# A minibinder against a Pseudochrobactrum thioredoxin

The target was a thioredoxin family protein from Pseudochrobactrum, possibly one domain of a longer chain. The site comprised its Trp-Cys-Gln-Pro-Cys motif and the neighbouring loops and helices.

Target sequence: MTHITRLNVDSFSGSMQNLQSAEGFAMIYFSATWCQPCKKMLPVFQKFVQEMAQSDIFFGEVDVAEAPTIVQSYGIRSVPSIAVFKHGQLIKIIAGEMSLARLKEQLPRSFLL

Starting binder, 83 residues: GPEAEREAAKRRMAEMLSKEPKEVRDAVADVIRRMGLKDESDLDDAILDKISPKDAVDMLEFQLKNGTIEGLAAQMEAIILGQ

Co-folded model of the target and the binder:
């Protein structure tokens, strides 16, 4: 099964290096324990990750309370949010709870090919 | 203890909101009115009835530092309504 990597401030240097070393796409899921819509969006994200099991995409997750510098660095203004990276560069933030179909519509075509 | 943590959270939440511009404080007052609450202390209690003291402070810190006024109001309402 494809693994979702937990990213936090204690391992920031190593976590950021993994993100920056991704040669293709990366997706980072931002959430919080107090966030009710996050409870509904998490299974959507997990299902997408499962469907992309044969891809080289890096999948991570961040609790916004545990990584304020990561949140600030990428301009995360709401939870749930998914930050999408290509070659280590942030290309899009997908904000809010949505269906799997709607999530796929937000992504670049090259991501899904 | 648990009661001390709750009281510390209420003091911290009140402190954070007291430093905010009128626009933010007016939005919080509007949440208080819409939820049928008497004052900010009742608002804080309504939130703390639903989430832990740590989560309540973390939510407020996140929303005030990173979010929008509409996002703050929406999150407070979502917590109180259990949504």
């Amino acid at each position: 099964m494809t693994h979702i990597t937990r990213l936090n401030v204690d391992s920031f240097s190593g976590s950021m290096q993994n993100l920056q070393s991704a040669e293709g796409f990366a997706m980072i899921y931002f959430s919080a324990t107090w966030c009710q819509p996050c409870k509904k969006m998490l299974p959507v994200f997990q299902k997408f990750v499962q469907e992309m099991a044969q891809s080289d995409i890096f999948f991570g997750e961040v609790d916004v309370a545990e990584a304020p510098t990561i949140v600030q660095s990428y301009g995360i203004r709401s939870v749930p949010s998914i930050a999408v990276f290509k070659h280590g560069q942030l290309i899009k933030i997908i904000a809010g709870e949505m269906s799997l179909a709607r999530l796929k519509e937000q992504l670049p075509r090259s991501f899904l090919l | 203890g648990p009661e001390a943590e709750r009281e510390a959270a209420k003091r911290r939440m009140a402190e954070m909101l007291s430093k905010e511009p009128k626009e933010v404080r007016d939005a919080v007052a509007d949440v208080i009115r819409r939820m049928g609450l008497k004052d900010e202390s009742d608002l804080d209690d309504a939130i703390l009835d639903k989430i832990s003291p740590k989560d309540a402070v973390d939510m407020l810190e996140f929303q005030l530092k990173n979010g929008t006024i509409e996002g703050l109001a929406a999150q407070m309402e979502a917590i109180i309504l259990g949504q």

In the starting model, binder residues Ile51, Asp55, Met59, Phe62 and Gln75 gathered around the target's Trp34, and binder Asp58 lay against target Ala65. All structures were computed, and every effect on binding was a prediction from the modelled interface, with nothing measured. Each candidate made one or more swaps in the best design so far, the incumbent, and was compared with it.

## Helix 4 and the preceding loop

The first candidate put phenylalanine in place of Asp58, the helix 4 residue resting on target Ala65. Predicted affinity was far lower. The ring still met Ala65 but found no additional partner, suggesting that its bulk was of little use there.

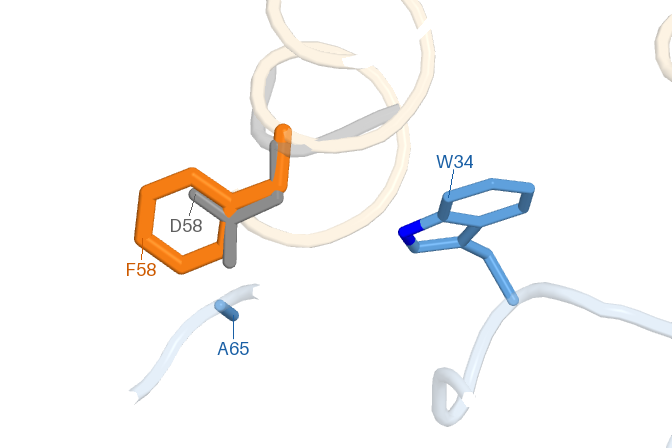
Phenylalanine (orange) in place of Asp58 (gray), with target Trp34 and Ala65 in blue. The close-ups each come from a single predicted structure, whose polar contacts are dashed; the text follows the consensus of the predictions, so the two can differ.

Next came methionine in place of Asp55, which hydrogen-bonded to target Thr33 and leaned on Trp34. The modelled interface deteriorated. Methionine lay against Thr33 but gave up both the hydrogen bond and the tryptophan contact, probably the source of the loss.

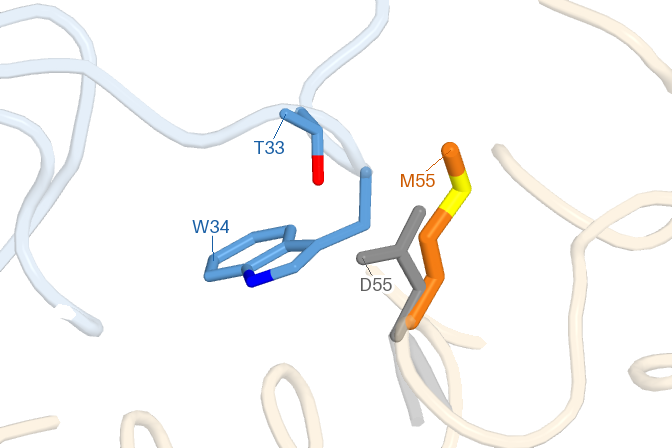
Methionine in place of Asp55, beside target Thr33 and Trp34.

Lysine in place of Gln63 altered a helix 4 residue that only grazed target Trp34. Predicted binding was essentially unchanged, and the swap was not kept. The lysine brushed target Trp34 and Arg77, while binder Asp55 settled against Thr33; apparently neither change counted for much.

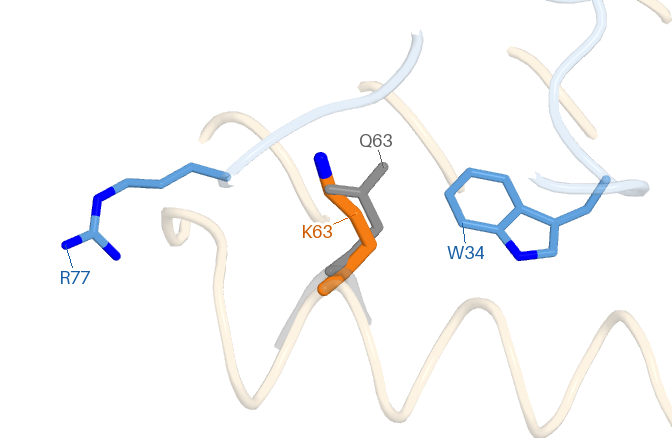
Lysine in place of Gln63, with target Trp34 and Arg77.

Tryptophan in place of Asp58 revisited the contact with target Ala65. This candidate ranked far lower and could not be placed on the target with confidence. Taken with the phenylalanine result, it suggested that this position accommodated large aromatic rings poorly.

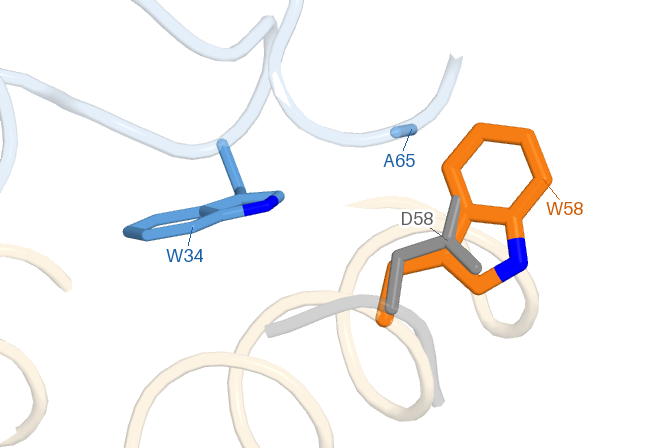
Tryptophan in place of Asp58, near target Trp34 and Ala65.

Methionine in place of Phe62 removed a helix 4 ring nestled among target Trp34, Val64, Val71, Arg77 and Ser78. The swap was predicted to weaken binding greatly. Methionine retained only Trp34 and Ser78, so a flexible chain seemed unable to span the pocket as the broad, flat ring had.

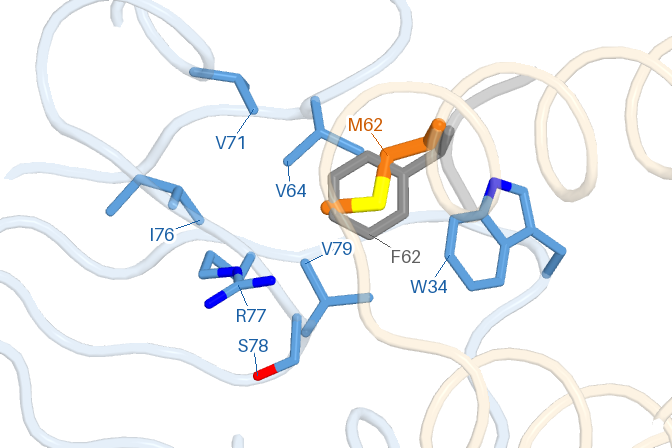
Methionine in place of Phe62, among target residues including Trp34, Val64, Val71 and Ser78.

In the loop before helix 4, phenylalanine in place of Ile51 changed another neighbour of target Trp34. The design underperformed badly in silico, and its binding mode became uncertain. The larger ring may have crowded the tryptophan, though there were no reliable contacts to confirm that.

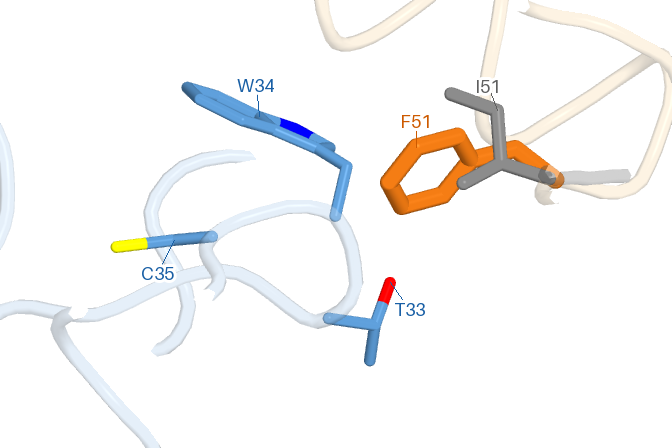
Phenylalanine in place of Ile51, laid onto the earlier design's pose beside target Thr33, Trp34 and Cys35.

One candidate combined lysine in place of Ile51, phenylalanine in place of Asp58 and histidine in place of Asn66. On the target, the isoleucine had met Trp34, the aspartate had met Ala65, and the asparagine had skimmed Val71, Ile76 and Arg77. Predicted affinity fell steeply, and no dependable arrangement emerged. Phe58 had already been costly alone, so the effects of the other swaps remained unclear.

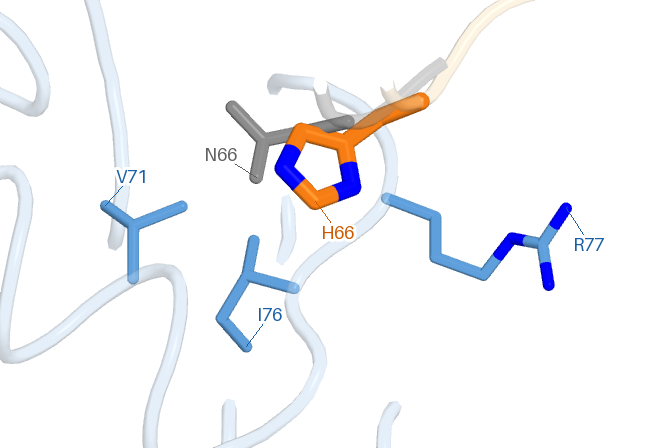
Histidine in place of Asn66, with target Val71, Ile76 and Arg77.

Leucine in place of Phe62 returned to the pocket between target Trp34, Val64 and Val71. The modelled interface deteriorated severely, leaving the binder without a well-defined position. As with methionine, hydrophobic character alone appeared to be no substitute for the ring's size and shape.

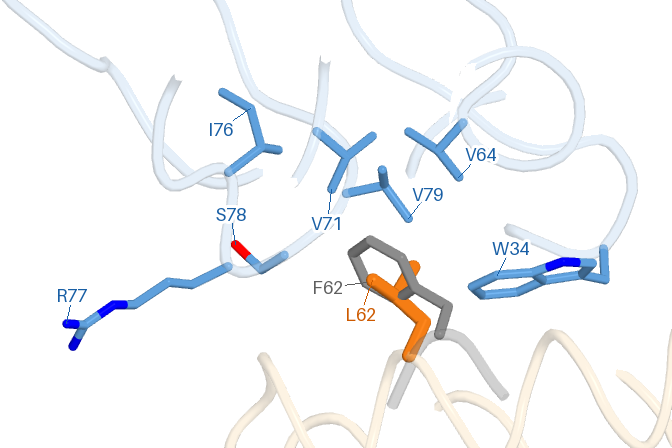
Leucine in place of Phe62, with target residues including Trp34, Val64, Val71 and Arg77.

Isoleucine in place of Met59 changed a helix 4 side chain lying against target Trp34. It ranked far lower, with no trustworthy docking. Isoleucine branches close to the backbone and may have lacked the reach and flexibility to follow the tryptophan's surface.

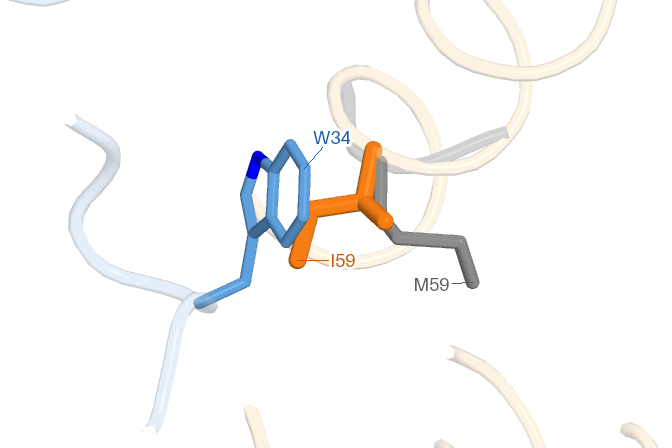
Isoleucine in place of Met59, overlaid on the earlier design's pose next to target Trp34.

## The rim of the site

At the binder's C-terminus, leucine in place of Gln83 replaced a residue in glancing contact with target Gln36 and Pro37. Predicted affinity was lower. Leucine touched the same pair just as lightly, so the contacts did not explain the drop.

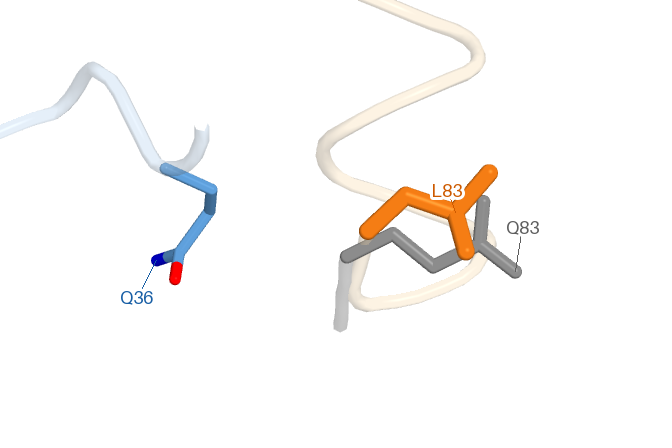
Leucine in place of Gln83, near target Gln36.

Tyrosine in place of Asn66 changed the end of helix 4, where asparagine only just reached target Val71, Ile76 and Arg77. The swap was predicted to strengthen binding, and this candidate became the incumbent. Tyr66 lay against target Val71 and Gln72 and made a backbone hydrogen bond to Arg77. The longer side chain probably turned a loose approach into real packing, outweighing the loss of binder Asp58's close contact with target Ala65.

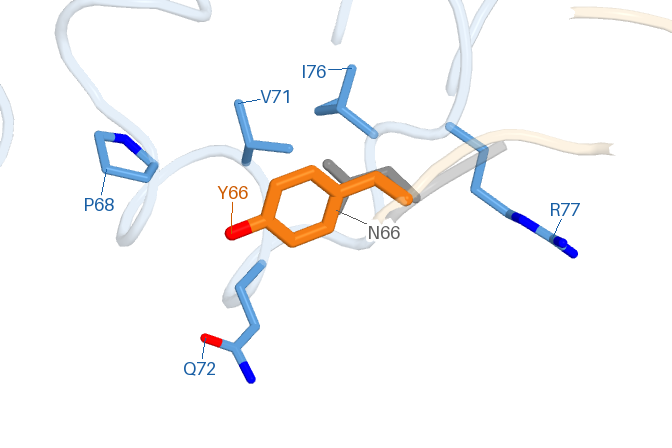
Tyrosine in place of Asn66, with target Pro68, Val71, Gln72, Ile76 and Arg77.

On helix 5, histidine in place of Ala78 enlarged a residue that scarcely reached target Gln36 and Pro37. The modelled interface improved, and His78 was carried forward alongside Tyr66. Its ring rested against both target residues, plausibly closing a gap that a methyl group had left open.

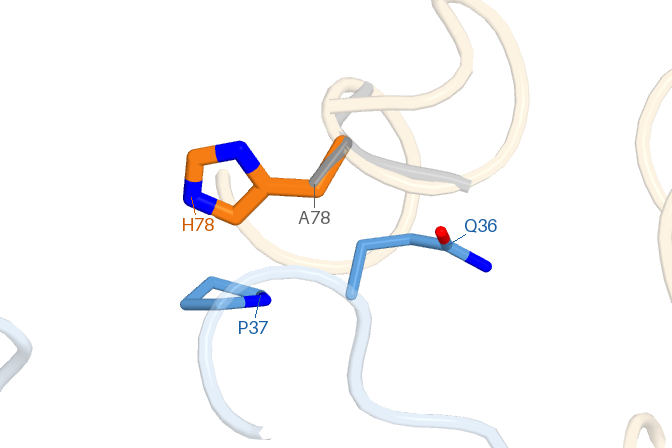
Histidine in place of Ala78, beside target Gln36 and Pro37.

## Around the target's Trp34

The next candidate carried serine in place of Asp55, isoleucine in place of Phe62 and aspartate in place of His78. The old residues had engaged, respectively, the target's Thr33 and Trp34, its pocket beside Val64, and its Gln36 and Pro37. The design ranked far below the incumbent and had no reliable placement. Losing Phe62 could have sufficed, judging from the single swaps there, but the three effects could not be separated.

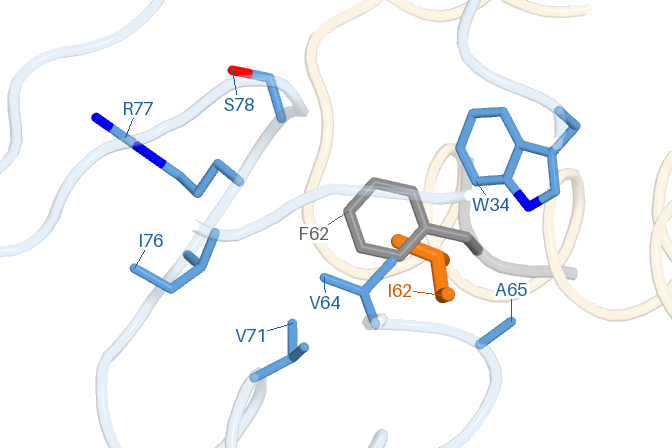
Isoleucine in place of Phe62, among target residues including Trp34, Val64, Arg77 and Ser78.

Another combined serine in place of Glu15, isoleucine in place of Val57 and serine in place of Asp58. Glu15 on helix 1 and Val57 on helix 4 had no consistent target contact, and Asp58 by then only brushed target Trp34 and Ala65. This candidate outperformed the incumbent in silico, and all three swaps were kept. Ser58 hydrogen-bonded to Trp34, while Ser15 and Ile57 stayed off the interface. Binder Gln63 also closed onto Trp34, and Asp55 lost its packing against target Thr33 but kept the hydrogen bond. A small polar residue at 58 may have let the helix sit more snugly, although no swap was tested alone.

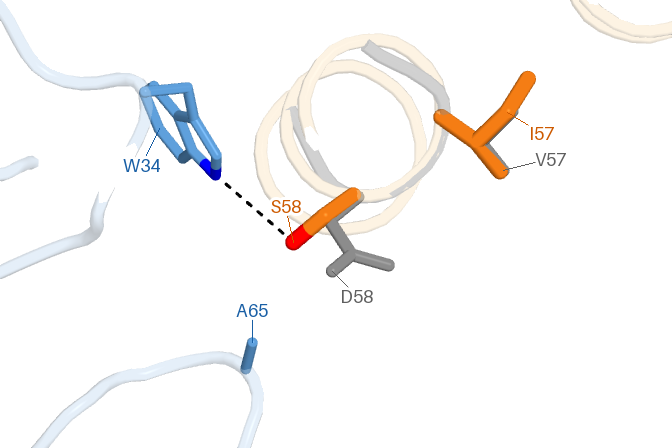
Serine in place of Asp58 and isoleucine in place of Val57, with target Trp34 and Ala65.

Serine in place of Met59, histidine in place of Phe62 and asparagine in place of Gly67 came together. The methionine had flanked target Trp34, the phenylalanine had filled the adjoining pocket, and the loop glycine had grazed target Arg77. Predicted binding was much weaker, and the complex was poorly defined. Making two hydrophobic contacts polar was a plausible cause, though the glycine swap may also have contributed.

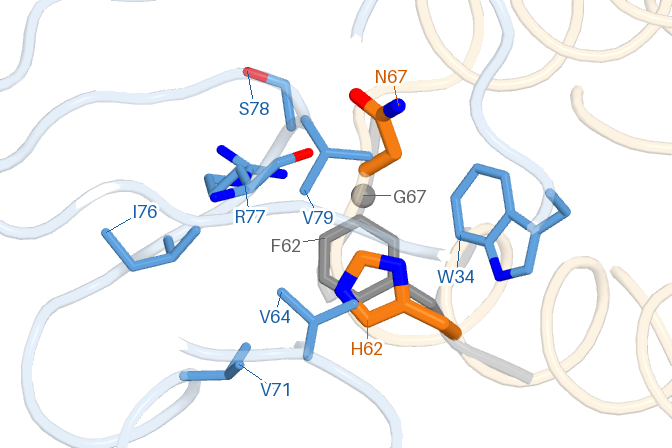
Histidine in place of Phe62 and asparagine in place of Gly67, laid onto the earlier design's pose with target residues including Trp34, Val71 and Arg77.

Asparagine in place of Ser58 exchanged the residue hydrogen-bonded to target Trp34. The candidate ranked about level with the incumbent, so serine stayed. Asparagine lacked the bond and only skimmed target Trp34 and Ala65. That argued against the bond being essential and suggested that a compact polar side chain was enough.

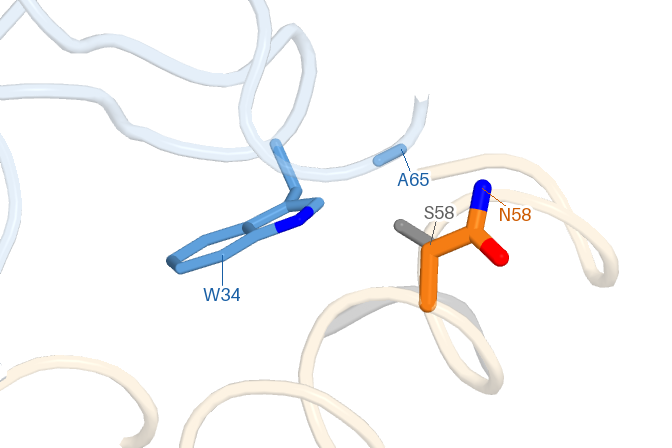
Asparagine in place of Ser58, near target Trp34 and Ala65.

Leucine in place of Phe62 was then tried in the newer background, where the ring still met target Trp34, Val64, Val71, Arg77 and Ser78. Predicted affinity again dropped sharply, and the binder's position was unresolved. The gains made elsewhere had apparently not relieved its dependence on this ring.

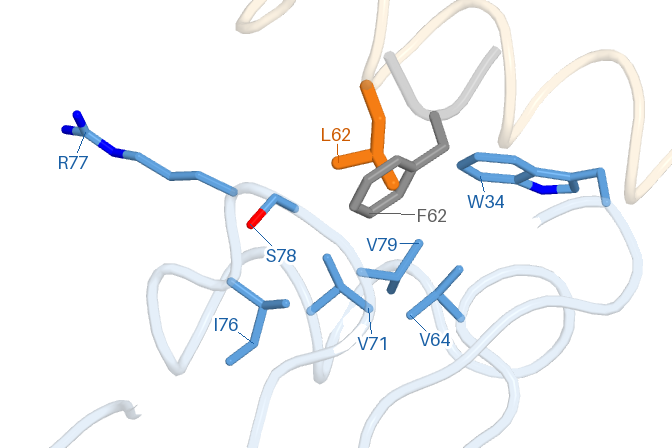
Leucine in place of Phe62, surrounded by target residues including Trp34, Val64, Val71 and Ser78.

## Helix 5 and the binder's loops

A further candidate had leucine in place of Ile51, aspartate in place of Gln75 and methionine in place of Ile79. Both isoleucines were then only lightly touching target Trp34 and Gln36, whereas Gln75 on helix 5 lay against Trp34 and hydrogen-bonded to the backbone of target Val79. The modelled interface deteriorated greatly. Leu51 gained packing against Trp34, but Asp75 and Met79 merely brushed it, and the Val79 bond disappeared. Binder Gln63 also lost its hold on Trp34, as did His78 on target Pro37. The shorter, charged aspartate was the likeliest cause, although its effect was not isolated.

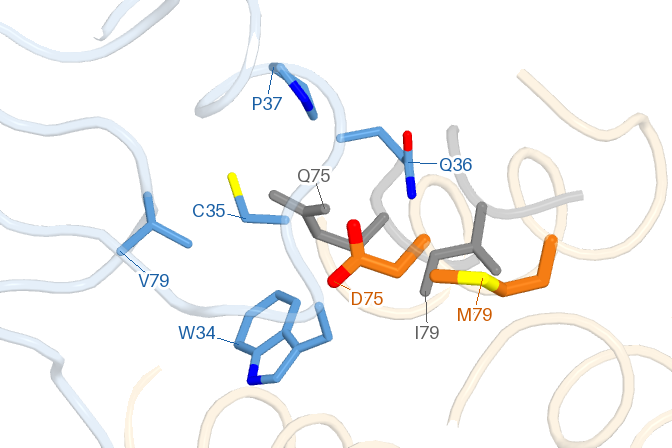
Aspartate in place of Gln75 and methionine in place of Ile79, with target Trp34, Cys35, Gln36, Pro37 and Val79.

Valine in place of Gly67 changed the loop just after helix 4, which made a faint contact with target Arg77. The design underperformed by a wide margin in silico, with no convincing bound arrangement. Glycine can adopt backbone angles that are unfavourable for valine, so the turn may have needed that freedom.

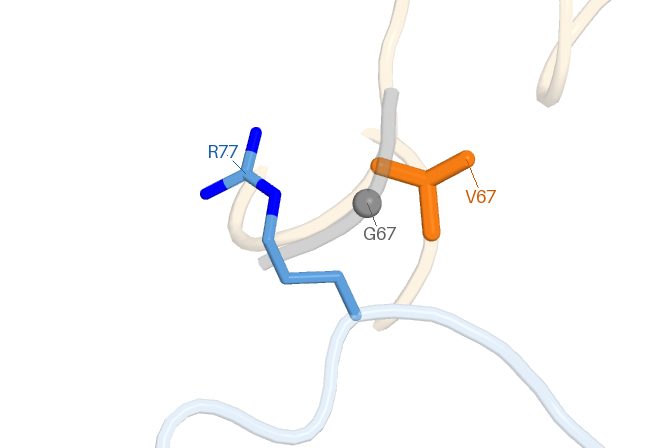
Valine in place of Gly67, beside target Arg77.

## The whole interface

The best design overall carried Ser15, Ile57, Ser58, Tyr66 and His78. It ranked far higher than the starting binder, and its interface was predicted with confidence.

Final sequence: GPEAEREAAKRRMASMLSKEPKEVRDAVADVIRRMGLKDESDLDDAILDKISPKDAISMLEFQLKYGTIEGLAAQMEHIILGQ

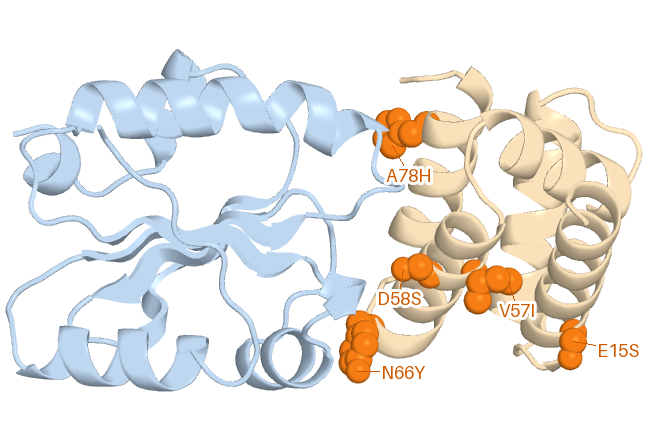
The final complex, with the target pale blue, the binder pale orange and side chains that differ from the start as orange spheres.

The predictions favoured a binder that enclosed the target's Trp34 and filled the adjacent pocket, lined by Val64 and Val71, with phenylalanine at binder position 62. Around the tryptophan, they favoured a flexible methionine at 59 and an aspartate at 55 able to hydrogen-bond to target Thr33. Binder Gln63 and Gln75 completed the enclosure, the latter reaching the backbone of target Val79, while position 58 suited a compact polar residue such as serine or asparagine.

At the rim, predicted affinity rose when rings extended marginal contacts: tyrosine at 66 against target Val71 and Gln72, and histidine at 78 against target Gln36 and Pro37. The predictions argued against large aromatics at binder positions 51 and 58, beta-branched residues at 59 and 67, methionine at 55, leucine at 83, and every replacement tried for Phe62.